The target was an RNA-binding protein from Candidatus Parvarchaeota.

Target sequence: MGKDEYAYVLEYMPFGLPDSKDRKASAIVFTDSLSLLLVALKKDVKVEPGLKVYIGENKRDEVHHIIQRITPDKLSGNGLASLNDRIATIVKENEEKYIDIINKLGSINVRLHSFHLLPGVGKKIVQKILEERTKAKFKSYEDFNERVGFTSDIAKSIEDRIMGELNGEDKYRYLLRGCSLTRQNQRLQR

Starting minibinder: STEEVPPGENGAERRRYLARNAVSFEPMEDHGQRIRTKDGKIYEVYDILYAERIIRAHEEYRRRQ

A model of the two together, with the target as the first chain:
Amino acid sequence: MGKDEYAYVLEYMPFGLPDSKDRKASAIVFTDSLSLLLVALKKDVKVEPGLKVYIGENKRDEVHHIIQRITPDKLSGNGLASLNDRIATIVKENEEKYIDIINKLGSINVRLHSFHLLPGVGKKIVQKILEERTKAKFKSYEDFNERVGFTSDIAKSIEDRIMGELNGEDKYRYLLRGCSLTRQNQRLQR
Amino acid sequence: STEEVPPGENGAERRRYLARNAVSFEPMEDHGQRIRTKDGKIYEVYDILYAERIIRAHEEYRRRQ
Repeated sequence: MGKDEYAYVLEYMPFGLPDSKDRKASAIVFTDSLSLLLVALKKDVKVEPGLKVYIGENKRDEVHHIIQRITPDKLSGNGLASLNDRIATIVKENEEKYIDIINKLGSINVRLHSFHLLPGVGKKIVQKILEERTKAKFKSYEDFNERVGFTSDIAKSIEDRIMGELNGEDKYRYLLRGCSLTRQNQRLQR
Repeated sequence: STEEVPPGENGAERRRYLARNAVSFEPMEDHGQRIRTKDGKIYEVYDILYAERIIRAHEEYRRRQ
């Protein structure tokens, strides 16, 4: 649960969100655990996109407190581009994690396999994934793409799924973002 | 100010104190928690992630009792 010790600034808002009750200087930040957060800044602190800030339980230099989780629609066009770039970097740099998830994904219910939720993954592709996974675990994104014949690139499908979860596009908001900070938040997101 | 600091030298120690001594949690408006402790003091925790960690630790502590 201490994995969110740091976050990356996507957007600085000296007067807060346009429609918020807060007029205070704030920022939108994104964590390696895939949390999109609105944070209040300490007095006279300014930040810029790309800055890494401490959000842990010890002394913080920039962030006063974490206000709320937000959806990507609160970002400017530049902020959204930064979010997409950060997600791509995380997915690329954490291949072992996401391949482990792919190797462990199962059915959600009798009618729906988790693989169906991945962009570009239809009925035939789900069947091929399950067939190939039974033969041997996938070792990498490249191994997955080659064995499944997946031309859309599984890394891109993972990125797009993460964005969809951040946007709340369906009720399965923690398929790839399963590093939720609390069990209570997981229950509420069902 | 209305922001009292609970016992502890760092955030983790203060979280453990609040988790073990809380008698109630009340949501504040859109975020954070107002926490009442056994000694009758009230602590306002605005940071939603820190508040969530306190609640989780409290529930774990209570389950073991």

All structures and shifts in binding described here were computed by a model, not measured.

## Variant 1: A12Y+D47N

With A12Y+D47N, predicted affinity was far lower than for the starting design, which remained the incumbent. Binder loop residue D47 had formed a salt bridge with target R60, rested against H65 and I66, and hydrogen-bonded to the I66 backbone. A12, in the binder's first helix, had only grazed target E57. The variant could not be placed reliably. Losing the charge or adding a bulky ring could each have been responsible.

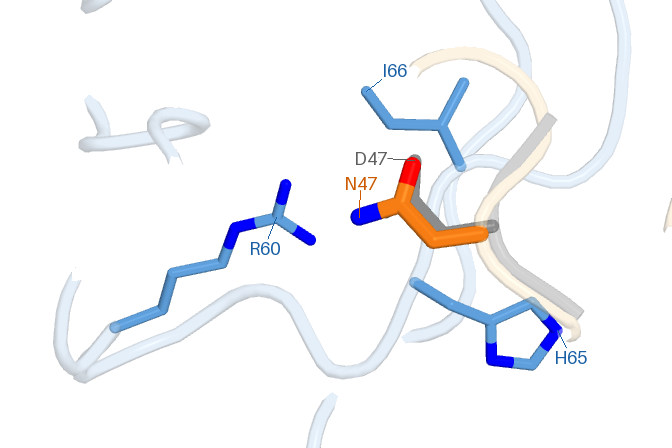
D47N overlaid on the earlier pose near target R60, H65 and I66, with the old side chain gray, the new one orange and target residues blue. In every panel, a dashed line is a polar contact in that particular model; only those that persist from model to model count as bonds in the text.

## Variant 2: D47R+E52A

D47R+E52A also gave far lower predicted affinity. Binder E52, in the second helix, had paired with target R69, much as D47 had with target R60. Alanine could form no such salt bridge, and arginine at 47 would have faced a like charge. No dependable pose emerged, plausibly because both pairings were gone.

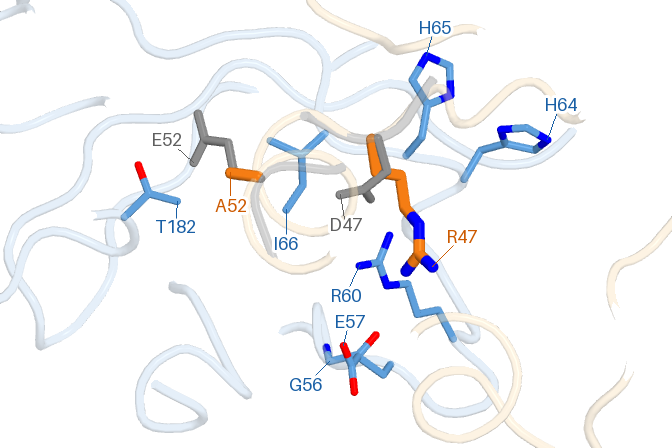
D47R+E52A overlaid on the earlier pose, with target residues including R60, H65 and I66.

## Variant 3: E29D+E52A

Predicted affinity was much lower for E29D+E52A, and the binder's placement was uncertain. Its loop residue E29 had made no lasting target contact, so suspicion fell on the lost bridge between binder E52 and target R69. Shortening E29 might still have mattered indirectly.

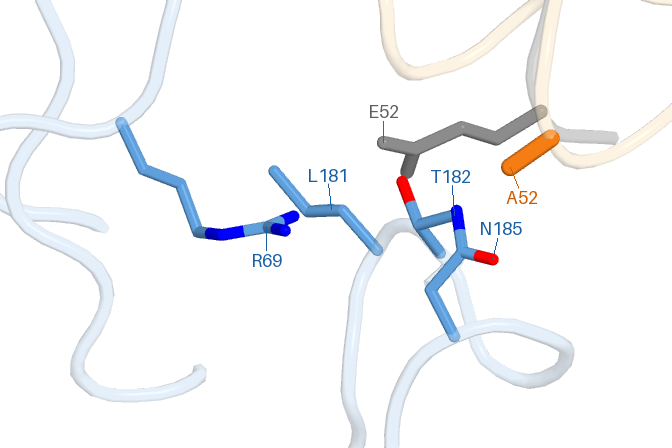
E52A beside target R69, L181, T182 and N185.

## Variant 4: D47M+R56G

D47M+R56G lowered predicted affinity and left no trustworthy pose. Methionine offered target R60 no negative charge. Glycine removed a binder side chain that had leaned on target M1, and may have loosened the second helix. The contacts did not explain why this loss was milder than with the earlier D47 changes.

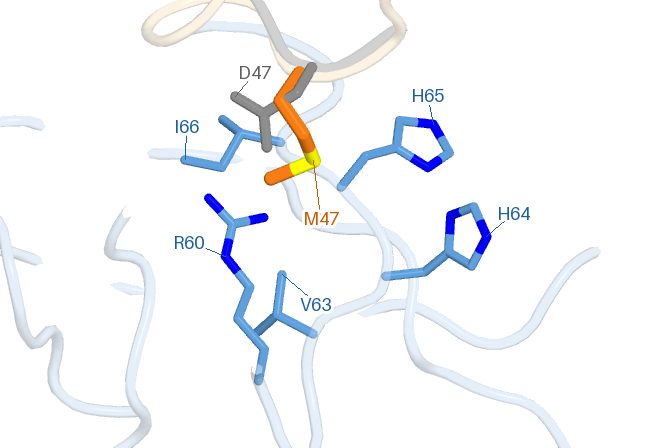
D47M overlaid on the earlier pose near target R60, H64, H65 and I66.

## Variant 5: T2V+K38R

T2V+K38R gave far higher predicted affinity and became the incumbent. Neither binder position, 2 in the first strand or 38 in a loop, touched the target consistently before or after. Elsewhere, however, binder P7 came to rest against target E57 and R60. The more hydrophobic valine or the larger, still positive arginine may have adjusted how the binder presented that proline, but their separate roles were unresolved.

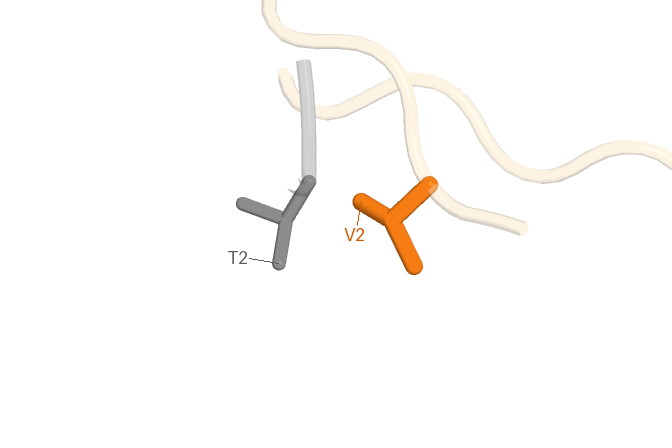
T2V with the old binder overlaid on the new pose and no target residue near enough to draw.

## Variant 6: L49F+Y50K

Against the new incumbent, L49F+Y50K had much lower predicted affinity. From the binder's second helix, L49 had nestled against target I66 and Y50 against target E57. The binder now sat differently, with F49 meeting target H64 and H65 and K50 finding no steady partner. Lysine might have seemed a match for glutamate, but the fit of the original side chains apparently counted for more.

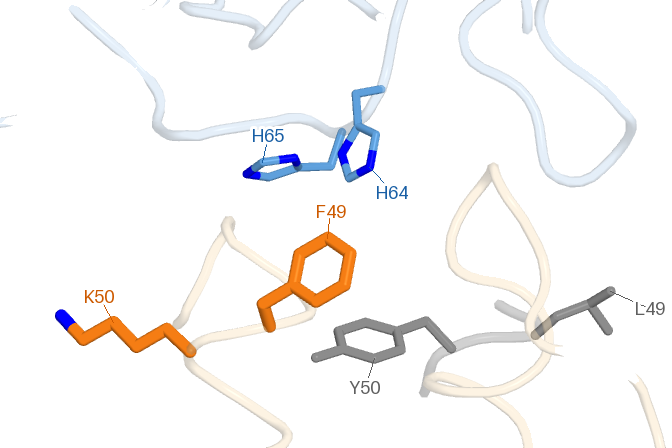
L49F+Y50K near target H64 and H65, with the old binder overlaid on the new pose.

## Variant 7: L49D+E52P

Predicted affinity came out lower with L49D+E52P. The binder adopted another pose, in which the positions that had engaged target I66 and R69 held no regular contacts. Aspartate was probably a poor partner for hydrophobic isoleucine, while proline removed a charge and could have distorted the helix.

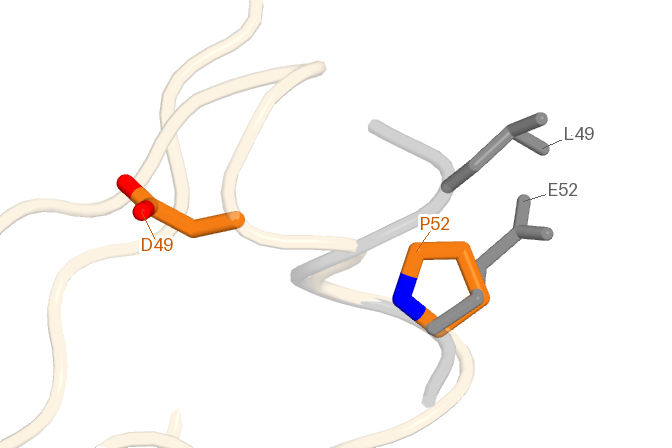
L49D+E52P with the old binder overlaid on the new pose and no target residue within drawing range.

## Variant 8: L49A+R53E

L49A+R53E sent predicted affinity far lower, with no convincing placement. Alanine cut back the hydrophobic side chain that had met target I66. In the incumbent, R53 of the binder's second helix had hydrogen-bonded to the backbone of target D4 and formed a salt bridge with E5. Reversing its charge probably turned attraction to this acidic patch into repulsion, although either change could have dominated.

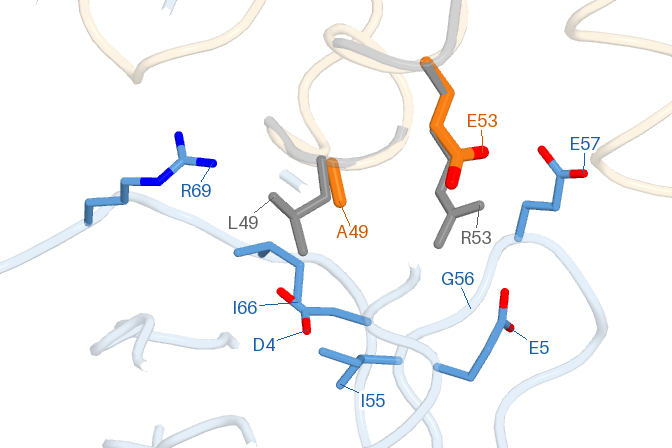
L49A+R53E overlaid on the earlier pose, with target residues including D4, E5, E57 and I66.

## Variant 9: P7E+I48V

For P7E+I48V, predicted affinity was lower. In the binder's loop, P7 had lain against target E57 and R60, whereas glutamate merely brushed R60, H64 and H65. In the second helix, the shorter valine kept I48's backbone hydrogen bond with target I66 but lost its packing against I66 and Q68. Binder G8 and G11 gained backbone bonds to target K59 and E57, respectively. These seemingly could not offset the poorer packing and a new like-charge encounter between binder R53 and target R60.

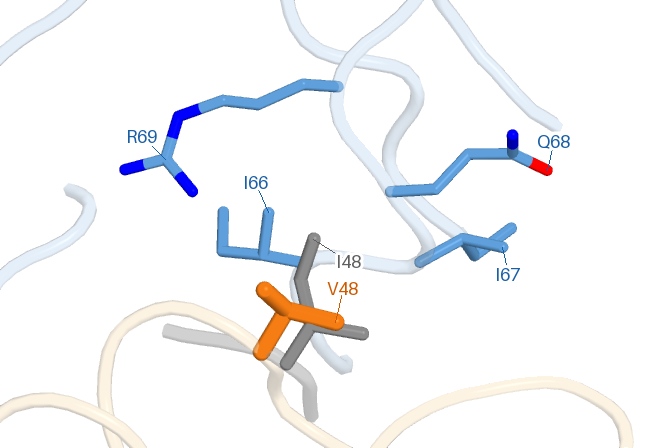
I48V beside target I66, I67, Q68 and R69.

## Variant 10: R15P+E52D

R15P+E52D left predicted affinity far lower. R15, in the binder's first helix, had both packed and paired charges with target E57, while binder E52 had bridged to target R69. The pose shifted, both positions disengaged, and binder P7 lost touch with E57. Proline may have disrupted the helix, and aspartate, though still negative, may have been too short.

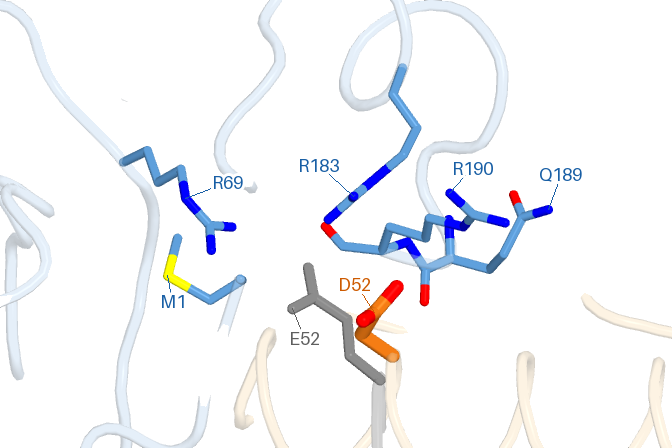
E52D with target residues including M1, R69 and R183.

## Variant 11: P6Q+A12S

Predicted affinity was higher with P6Q+A12S, and both changes joined T2V+K38R in the incumbent. Binder loop residue P6 had lacked a steady partner, but the longer glutamine reached target H64. At binder position 12, serine's small hydroxyl turned a glancing contact with target E57 into a hydrogen bond. Either addition, or both, could have supplied the gain.

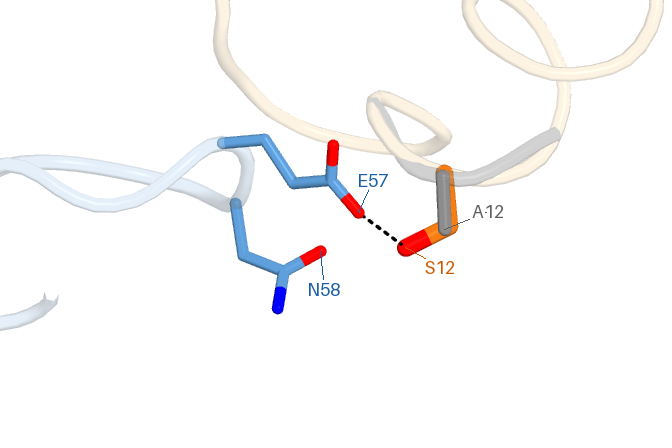
A12S beside target E57 and N58.

## Variant 12: P7K+R56S

Compared with that incumbent, P7K+R56S had far lower predicted affinity and no reliable pose. Binder R56 had by then only skimmed target T182, while P7 lay against target E57 and R60. Trading a rigid ring for flexible, positive lysine near R60 seemed the likelier cause, though it was not tested alone.

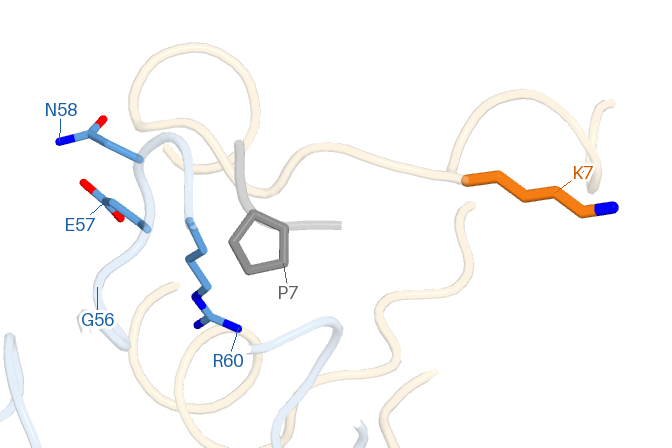
P7K overlaid on the earlier pose near target G56, E57, N58 and R60.

## Variant 13: Q6V+D47S

Q6V+D47S made predicted affinity much lower and the placement doubtful. Valine replaced the binder glutamine that had reached target H64. Serine could still hydrogen-bond, but could not reproduce D47's salt bridge with target R60. The result again suggested a need for that charge, without isolating it.

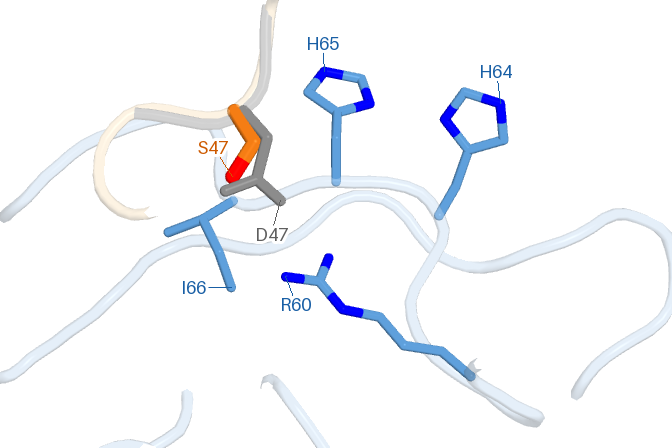
D47S overlaid on the earlier pose near target R60, H64, H65 and I66.

## Variant 14: P7D+G8H

P7D+G8H yielded lower predicted affinity. Binder D7 stayed against target R60 and added a salt bridge to it, but lost proline's contact with E57. Next door in the loop, H8 made its backbone hydrogen bond with target K59, where glycine had used E57. The new charge pair apparently did not compensate for loosening the loop's hold on E57.

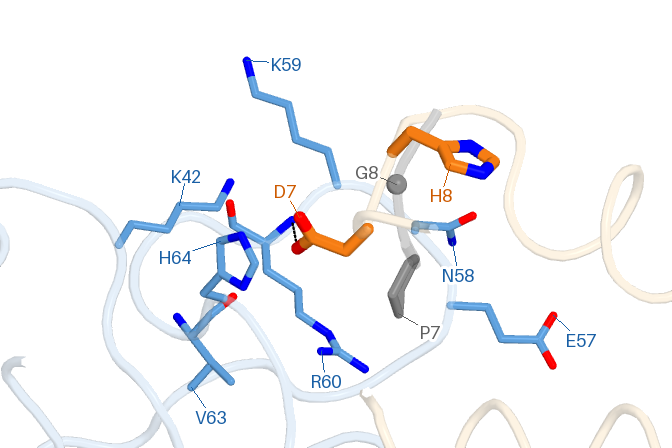
P7D+G8H with target residues including E57, K59 and R60.

## Variant 15: G8F+E52L

With G8F+E52L, predicted affinity was far lower, and no pose could be trusted. Phenylalanine may have hindered the loop shape that let binder G8 bond to the backbone of target E57. Leucine suited a helix but could not pair charges with target R69.

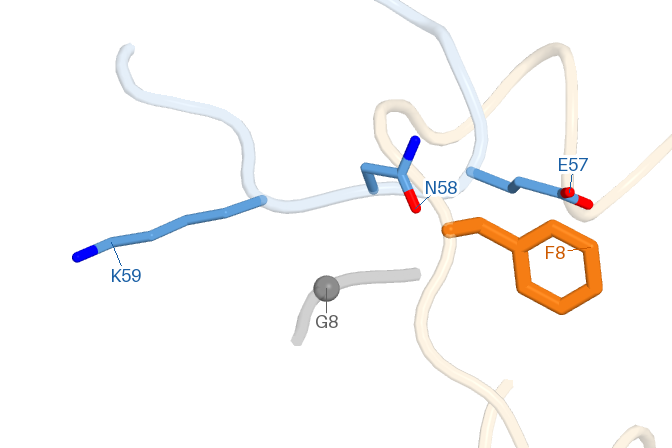
G8F overlaid on the earlier pose near target E57, N58 and K59.

## The resulting design

The best design carried T2V+P6Q+A12S+K38R, with far higher predicted affinity than the start and a confidently modelled interface.

Final sequence: SVEEVQPGENGSERRRYLARNAVSFEPMEDHGQRIRTRDGKIYEVYDILYAERIIRAHEEYRRRQ

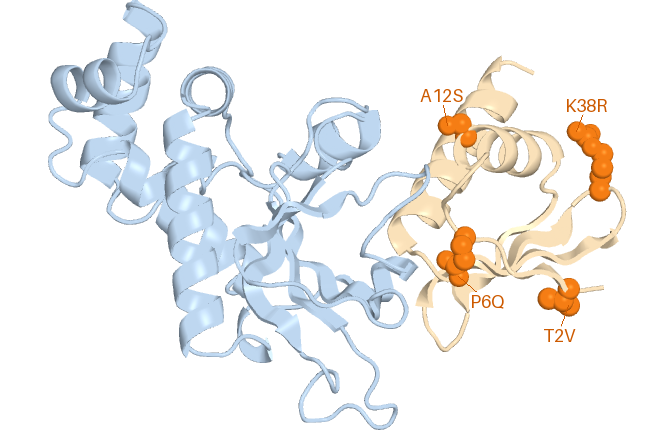
The whole final complex, with the target pale blue, the binder pale orange and side chains that differ from the start as orange spheres.

## What this target wanted

The predictions favored a hydrophobic center flanked by acids. Binder I48 and L49 lay against target I66, with I48 also bonding to its backbone, while binder D47 and E52 paired with target R60 and R69. Positive binder R53 met the target's D4 backbone, E5 and E57, and binder H31 hydrogen-bonded to target Q68.

Around target E57, the predictions favored a binder with rigid P7, flexible G8, a small hydroxyl at 12, positive R15 and aromatic Y50, with Q6 reaching to target H64. They also favored V2 and R38 together, away from direct contact.

They disfavored variants that replaced D47 or E52, shrank I48, replaced L49, reversed R53, put proline in the contacting helices or altered P7 and G8. Because changes always came in pairs, these warnings were best supported at binder positions 7, 47, 49 and 52, where several different replacements all accompanied lower predicted affinity.